User: The target is an archaeal ArsR family transcriptional regulator.

Target sequence: MSIEIDDDIIRKISELFLHSDAIKLLIALYGKEMALVSVAEEIAGKYAISILVKLKLARLYKVNRTIVIALTDKGRNISRAVWEIYSMWKGVKHATQAT

Starting antibody Fv, with heavy (HC) and light (LC) chains each numbered sequentially: VH: EVQLQQSGPELVKPGASVKMSCKASGYTSTNSYMHWVKQKPGQGLEWIGYINLYYGNTKYNEKFKGKATLTSDKSSSTAYMELSSLTSEDSAVYYCARDGSPEYWGQGTLVTVSA VL: DIVMTQSPATLSVTPGDRVSLSCRASQSDNFTLHWYRQKSHESPRLLIKYAIESVSGIPSRFSGSGSGSDFTLSINSVEPEDVGVYYCQNFLDFTLTFGSGTKLEIK

Predicted structure:
């Protein structure tokens, strides 16, 4: 018996990880309810925003006369996983206390 | 502020190739994308593709695959576009434009293909 | 492929008029659209980003509205320097998809 791996899901994972700016934005948005799109642009550039929206990991919302970006439920779960990978690489796993 | 300086106009014969440049005055980072856009006289804007100035990866409008080749020199923040096998349909102004929703546009390079 | 449909193709107005330019996307997500103006013999200039956000240095008479697939650029009091072609542009598909343009003329 073999495990069936969905190639479309693998393509989405690959597409996400081809874009380091998108990964940066996912990490930056983790744990936030929303951020100004101007702040997201400063962090990761305008193209990262389009990638997360295309992959349905984030959405744009109007708040008064501005646009904010927020992670979707899927985006939040994936951003947590990406944050854990980042933390393992940095060598600071489970260092969650604020200073 | 970012400024984009494009190379000068080109008058070329059918069947030849032309290579034009676009130099950015600002810094290059991982989110520095250079788009190329075609505009025939009296017509609208048509996206050709982009190149990431830092990584060098490209994406093309399918219509321009085989026609346009995008390259860059990261150290000088300069992008290049080569158009091959020129025909009269390639006579246009070609703009470079920087960033993912391009905010900064070059002055355009006029290409005229004439026998 | 995303198709951007702009209407009207040409709009002739008198200075001081309030005008609205329409853009419909065949496929979109909320606010993944920018507006540009191109004056004769010039490169395009960004007017409105993310469908509604103002751009620094752009006169306040320009505003954007809409979401989903239907978007509007409004000029609340047209000035003679507003002559040009206005393009909407979708950026969702990691590409730039431009509409066919609306030409704004002064009577």
């Amino acid at each position: 018996m073999s495990i069936e791996i969905d190639d479309d899901i693998i393509r989405k994972i690959s597409e996400l990880f081809l874009h380091s700016d998108a990964i940066k934005l996912l990490i930056a948005l983790y744990g936030k309810e929303m951020a100004l799109v101007s702040v997201a642009e400063e962090i990761a550039g305008k193209y990262a925003i389009s990638i997360l929206v295309k992959l349905k990991l984030a959405r744009l919302y109007k708040v008064n006369r501005t646009i904010v970006i927020a992670l979707t439920d899927k985006g939040r779960n994936i951003s947590r996983a990406v944050w854990e990978i980042y933390s393992m690489w940095k060598g600071v796993k489970h260092a969650t206390q604020a200073t | 502020e970012v400024q984009l300086q494009q190379s000068g106009p080109e008058l070329v014969k059918p069947g030849a190739s032309v290579k034009m440049s676009c130099k950015a005055s600002g810094y290059t980072s991982t989110n520095s994308y250079m788009h190329w856009v075609k505009q025939k006289p009296g017509q609208g804007l048509e996206w050709i593709g982009y190149i990431n100035l830092y990584y060098g990866n490209t994406k093309y409008n399918e219509k321009f695959k085989g026609k346009a080749t995008l390259t860059s020199d990261k150290s000088s923040s300069t992008a290049y576009m080569e158009l091959s096998s020129l025909t009269s349909e390639d006579s246009a102004v070609y703009y470079c434009a920087r960033d993912g929703s391009p905010e900064y546009w070059g002055q355009g390079t006029l290409v005229t293909v004439s026998a | 492929d995303i198709v951007m449909t702009q209407s009207p193709a040409t709009l002739s107005v008198t200075p001081g008029d309030r005008v609205s330019l329409s853009c419909r996307a065949s496929q979109s997500d909320n606010f993944t659209l920018h507006w540009y103006r191109q004056k004769s013999h010039e490169s395009p200039r960004l007017l409105i980003k993310y469908a509604i956000e103002s751009v620094s240095g752009i006169p306040s008479r320009f505003s954007g509205s809409g979401s989903g697939s239907d978007f509007t650029l409004s000029i609340n009091s047209v000035e003679p320097e507003d002559v040009g072609v206005y393009y909407c542009q979708n950026f969702l598909d990691f590409t730039l998809t431009f509409g066919s343009g609306t030409k704004l003329e002064i009577k």

All structures and binding outcomes here are predicted, not measured.

What does LC Tyr50→Met do?

Model: Predicted affinity is much lower. The tyrosine lies against target Val37, Leu60 and Ile67 and hydrogen-bonds to Glu41. Methionine lacks both ring and hydroxyl, which may explain the loss, but its own contacts cannot be modelled reliably.

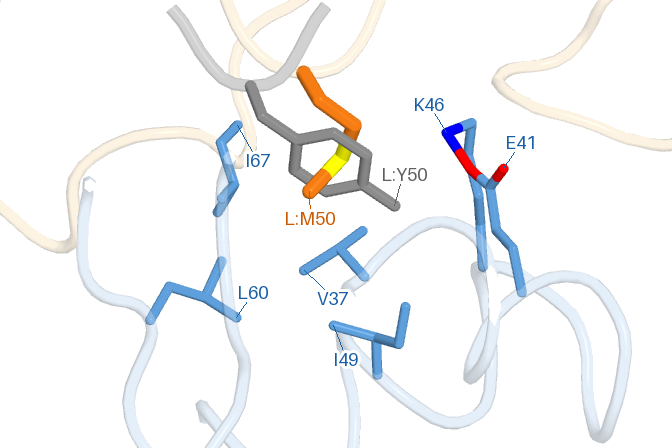
LC Tyr50→Met, with the old side chain gray, the new one orange, and target residues including Val37, Glu41 and Leu60 blue. The close-ups each come from a single predicted structure, whose polar contacts are dashed; the text counts only contacts that most of the models share.

User: And HC Tyr33→Met?

Model: It also comes out far behind in the prediction. The tyrosine rests against target Tyr47, while the methionine variant yields no dependable structure, leaving the cause uncertain.

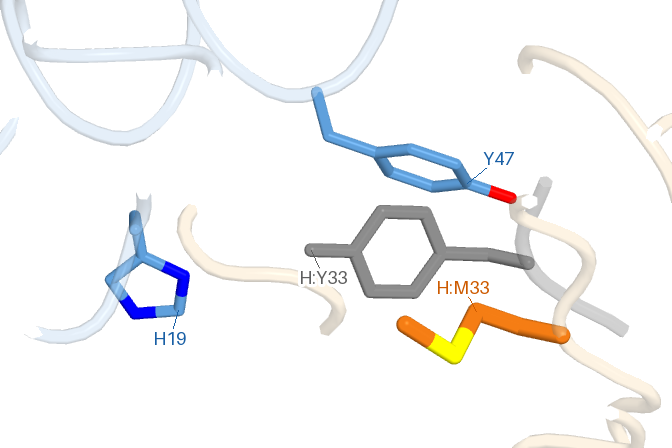
HC Tyr33→Met beside target His19 and Tyr47.

User: What about HC Tyr33→Ser?

Model: This outperforms the start in silico and becomes the incumbent. Serine gives up target Tyr47 and only grazes Asp21 and Ala44. However, HC Asn31 gains a hydrogen bond to the target's Glu41 backbone, and HC Tyr50 gains one to target Asp21. A small residue may let the antibody settle differently.

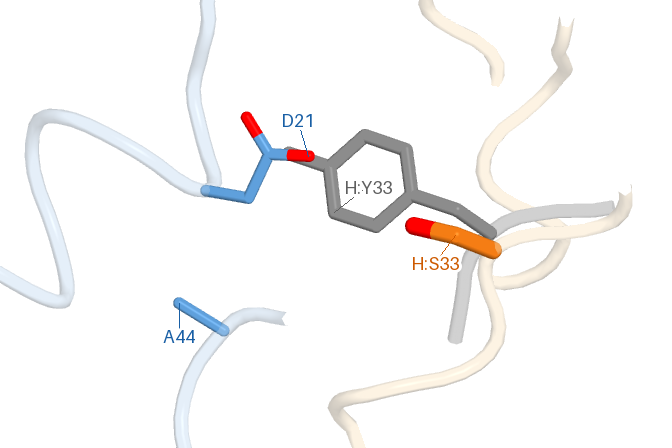
HC Tyr33→Ser near target Asp21 and Ala44, with the old binder laid onto the new pose.

User: How does LC Phe94→Ile fare?

Model: It is predicted to be harmless, without displacing the incumbent. Phenylalanine touches target Glu15, Ile51, Lys54 and Leu55, whereas isoleucine leans on Tyr47. The ring's wider reach seems dispensable.

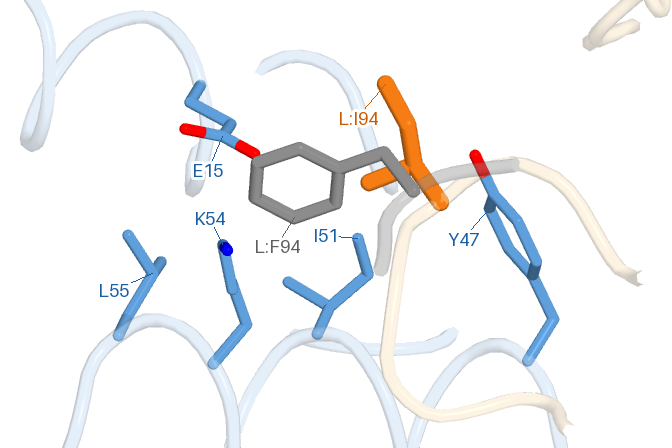
LC Phe94→Ile among target Tyr47, Ile51 and Lys54.

User: And LC Thr32→Leu?

Model: Predicted affinity is higher, and leucine joins HC Ser33 in the incumbent. Threonine scarcely reaches target Val53 and Leu60, while leucine packs against both. Covering this hydrophobic patch apparently outweighs losses elsewhere, including a hydrogen bond from HC Ser101 to target Glu41.

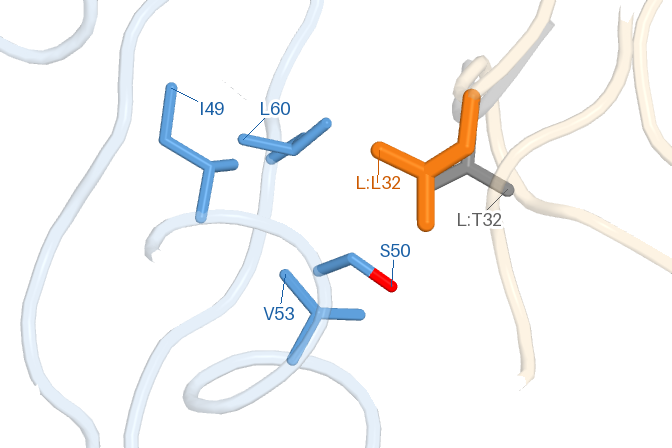
LC Thr32→Leu facing target Val53 and Leu60.

User: What comes of HC Ser33→Tyr + LC Glu53→Met + LC Phe94→Ile?

Model: The set comes out ahead in the prediction, and all three are carried forward. The restored HC Tyr33 hydrogen-bonds to target His19 and touches Tyr47. LC Met53 trades a hydrogen bond to the target's Ile67 backbone for nonpolar contact with Val37. LC Ile94 keeps target Tyr47 and Ile51 and bonds through its backbone to Ser50. HC His35 and HC Asp99 also gain contact with target Tyr47, so enclosing that ring may help, though no single substitution can take the credit.

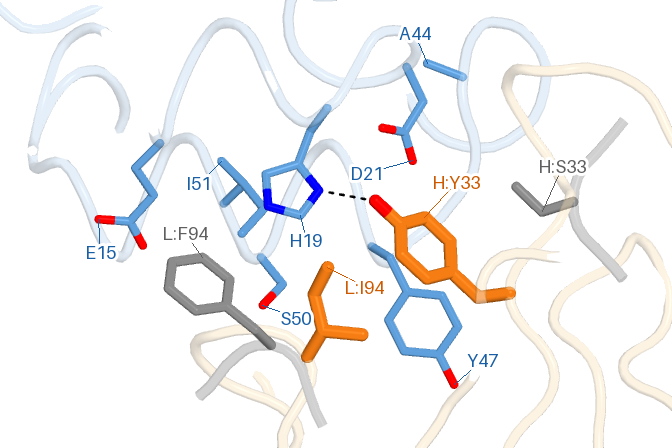
LC Phe94→Ile + HC Ser33→Tyr around target His19, Tyr47 and Ile51.

User: What does HC Asp99→Ser change?

Model: Predicted affinity is about the same, so the incumbent stays. Serine retains target Tyr47 but loses a hydrogen bond to the Lys46 backbone. It also removes a negative charge near target Glu41, and the effects may cancel.

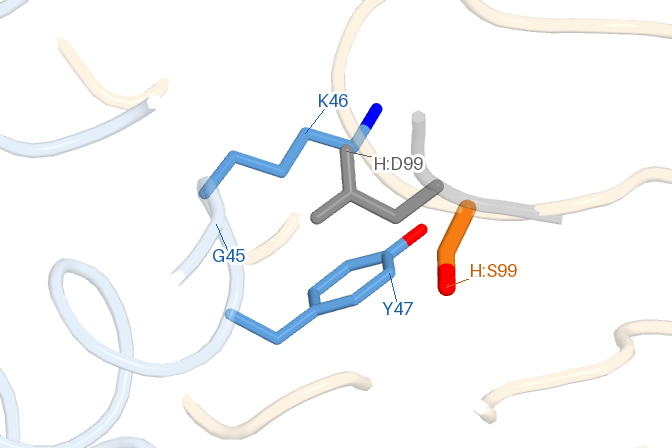
HC Asp99→Ser beside target Gly45, Lys46 and Tyr47.

User: And HC Tyr55→Ile + LC Tyr50→Phe + LC Phe91→Val?

Model: This trial underperforms the incumbent in silico. HC Ile55 loses contact with target Ser20, and LC Phe50 cannot hydrogen-bond to target Glu41. LC Val91 merely brushes target Ser50, where phenylalanine covers Lys46, Tyr47 and Ser50. Any of these losses could contribute.

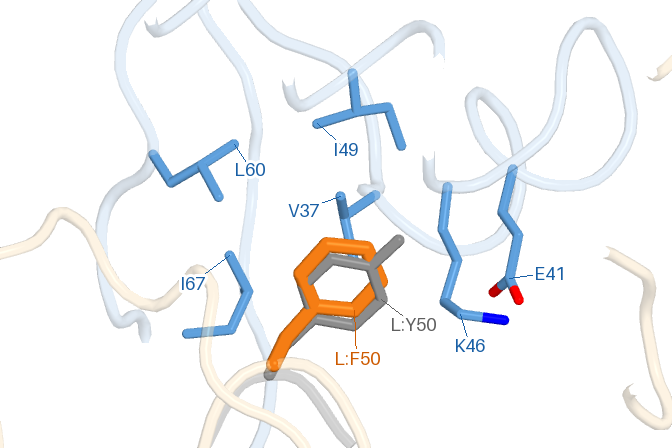
LC Tyr50→Phe near target Val37, Glu41 and Leu60.

User: How about HC Ser29→Gln + LC Tyr50→Glu + LC Leu92→Gln?

Model: Together they are predicted to be very harmful. LC Glu50 puts a negative charge beside target Glu41 and loses Leu60 and Ile67. LC Gln92 gives up leucine's packing against target Val53 and Lys54. HC position 29 has no stable contact either way, so repulsion and lost packing on the LC are the likelier causes.

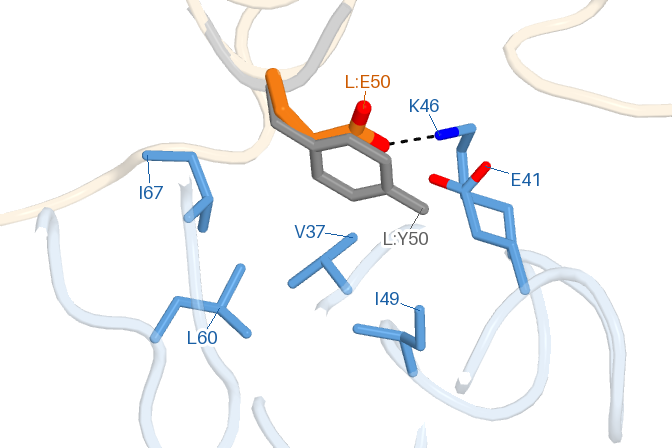
LC Tyr50→Glu near target Val37, Glu41 and Ile67.

User: What happens with LC Tyr50→His?

Model: It draws level in the prediction and is not adopted. Histidine loses target Leu60 and Ile67 but keeps Val37 and the hydrogen bond to Glu41. A ring that can donate a hydrogen bond may be what this position needs, since methionine, phenylalanine and glutamate each lack that combination.

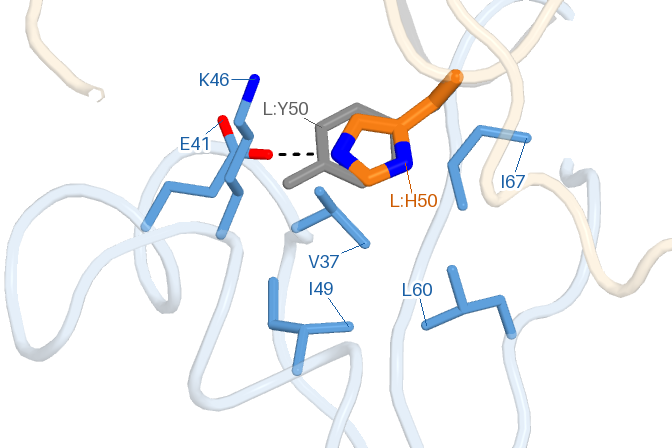
LC Tyr50→His beside target Val37 and Glu41.

User: And LC Leu32→Phe?

Model: Predicted affinity is far lower. Leucine touches target Ser50 and Val53 in the incumbent, and the ring adds Ile49 and Leu60. Yet LC Asn30 loses its packing against target Val53 and Leu60 and its hydrogen bond to the Leu60 backbone. The extra bulk may push its own loop out of place.

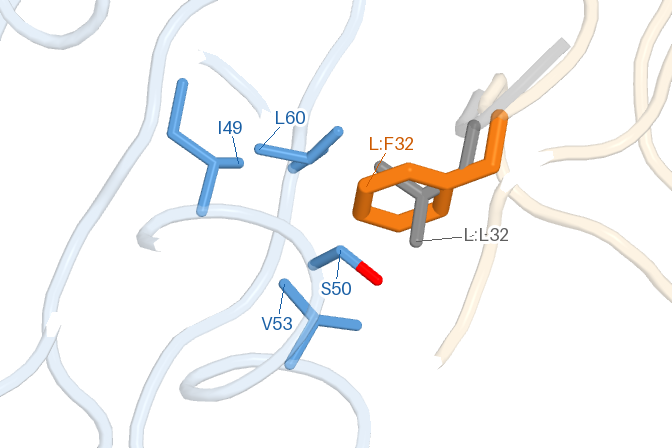
LC Leu32→Phe among target Ile49, Ser50, Val53 and Leu60.

User: What about LC Asn30→Glu + LC Leu32→Ala + LC Ile52→Val?

Model: The combination underperforms badly in silico. LC Glu30 keeps target Val53 but loses Leu60, and LC Ala32 makes no lasting contact. LC Val52 touches only target Ile67, where isoleucine also reaches Lys62, Arg65 and Thr66. Packing thins in several places, so the blame cannot be apportioned.

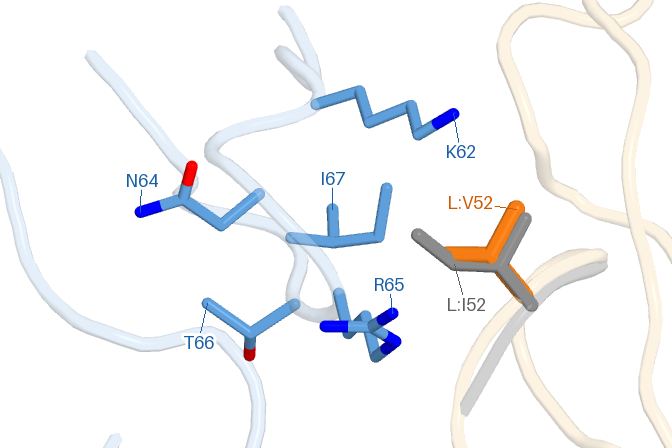
LC Ile52→Val near target Lys62, Arg65 and Ile67.

User: And HC Tyr55→Asn + HC Asp99→Ser + LC Ile52→Val?

Model: These are predicted to be harmless together, and the incumbent stands. HC Asn55 loses target Ser20 and HC Ser99 loses target Lys46, while LC Val52 holds target Lys62 and Ile67. Since valine is tolerated here, the previous trial's drop more likely comes from LC position 30 or 32.

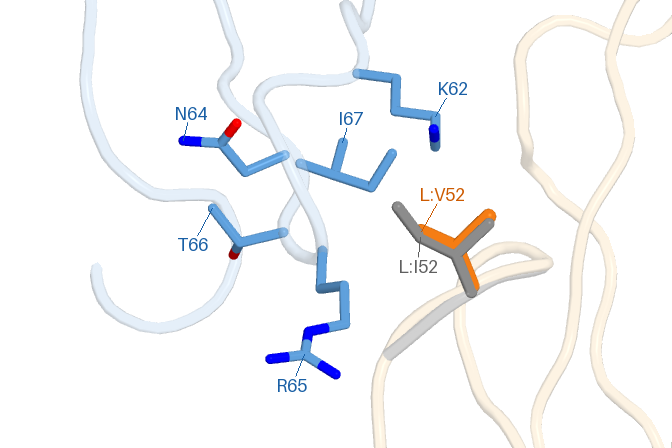
LC Ile52→Val beside target Lys62, Thr66 and Ile67.

User: How does HC Asp99→Trp + LC Lys49→Gln + LC Leu92→His do?

Model: It comes out behind in the prediction. HC Trp99 still touches target Lys46 but loses the hydrogen bond to its backbone. LC Gln49 exchanges a salt bridge with target Glu41 for a hydrogen bond to Lys46, and LC His92 keeps target Lys54 but loses Val53. The missing charge pair and hydrophobic contact are plausible causes, though neither is isolated.

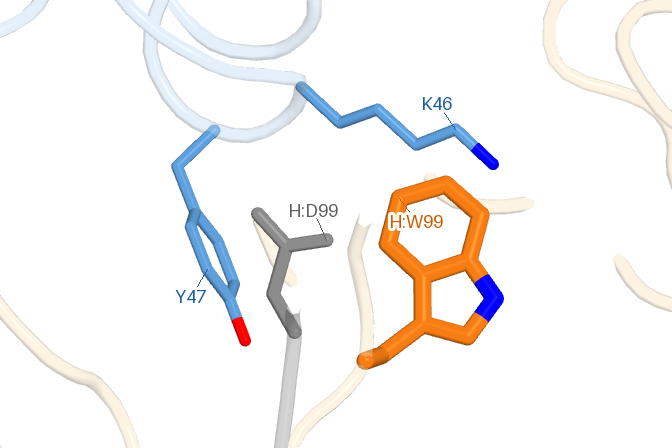
HC Asp99→Trp near target Lys46 and Tyr47, with the old binder laid onto the new pose.

User: What about HC Thr30→Glu?

Model: Predicted affinity is essentially unchanged, and threonine stays. It has no consistent contact, and glutamate only skims target Ser20, as suits a position at the rim.

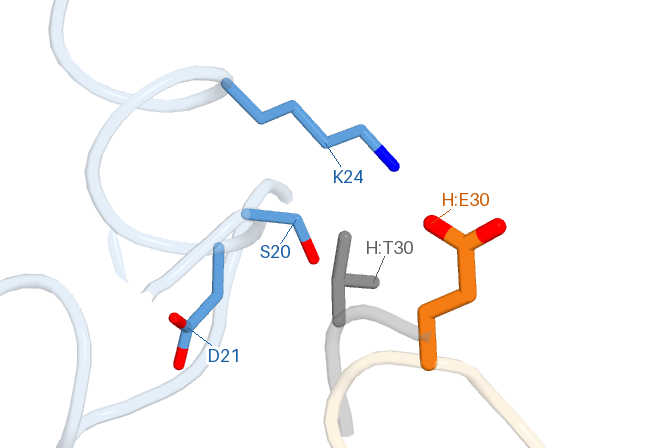
HC Thr30→Glu near target Ser20, Asp21 and Lys24.

User: And LC Leu32→Gly?

Model: This falls far behind in the prediction. Leucine's contacts with target Ser50 and Val53 vanish, LC Asn30 loses target Val53, and LC Phe31 loses target Tyr61. Glycine probably leaves a gap and loosens the loop.

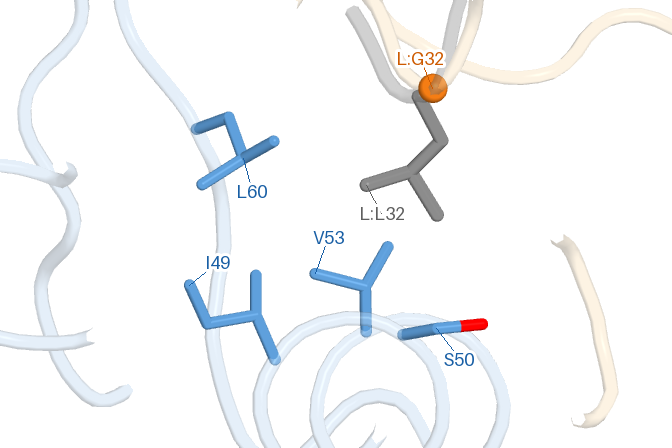
LC Leu32→Gly facing target Ser50, Val53 and Leu60.

User: What does LC Met53→Tyr do?

Model: It matches the incumbent in silico and is not kept. Tyrosine retains target Val37 and Ile67, adding Thr66 and a hydrogen bond to the Ile67 backbone. LC Asn30 meanwhile loses target Val53 and Leu60, which may offset the gain.

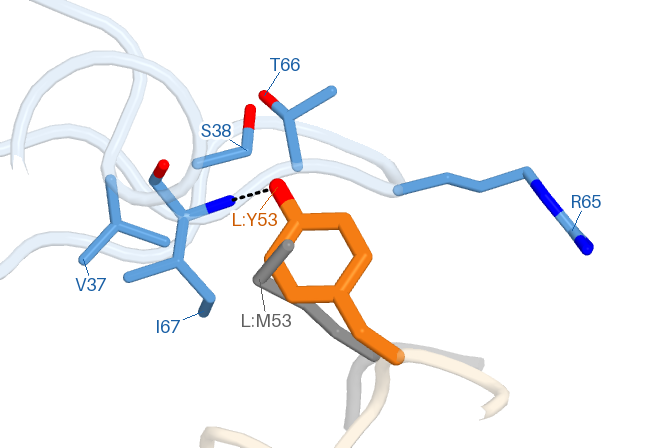
LC Met53→Tyr beside target Val37, Thr66 and Ile67.

User: Which design is best overall?

Model: The incumbent from the sixth trial, whose predicted affinity is far higher than the start's. It carries LC Thr32→Leu + LC Glu53→Met + LC Phe94→Ile, with HC position 33 back to tyrosine, and its interface is modelled with confidence.

Final sequence: VH: EVQLQQSGPELVKPGASVKMSCKASGYTSTNSYMHWVKQKPGQGLEWIGYINLYYGNTKYNEKFKGKATLTSDKSSSTAYMELSSLTSEDSAVYYCARDGSPEYWGQGTLVTVSA VL: DIVMTQSPATLSVTPGDRVSLSCRASQSDNFLLHWYRQKSHESPRLLIKYAIMSVSGIPSRFSGSGSGSDFTLSINSVEPEDVGVYYCQNFLDITLTFGSGTKLEIK

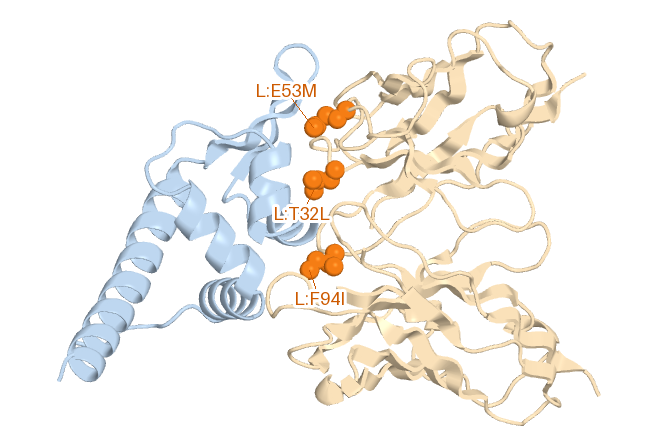
The final complex, with the target pale blue, the binder pale orange and side chains that differ from the start as orange spheres.

User: What does this target want from a binder?

Model: The predictions favor well-fitted hydrophobic cover of target Val37, Val53, Leu60 and Ile67, supplied by the LC. Size is clearest at LC position 32, where leucine beats threonine, and both glycine and phenylalanine do far worse. LC position 50 favors a ring that hydrogen-bonds to target Glu41, either tyrosine or histidine.

The best model also surrounds target Tyr47 with HC Tyr33, HC His35, LC Phe91 and LC Ile94. Salt bridges join LC Lys49 to target Glu41, HC Glu103 to target Lys46, and LC Asp93 to target Lys54. Keeping LC Asn30, Lys49, Phe91 and Leu92 looks prudent, although their replacements appear only in combinations.

There is more latitude at HC positions 30, 55 and 99 and LC positions 52, 53 and 94. The predictions disfavor methionine at HC position 33 or LC position 50, crowding or emptying LC position 32, and probably an acidic side chain at LC position 50, facing target Glu41.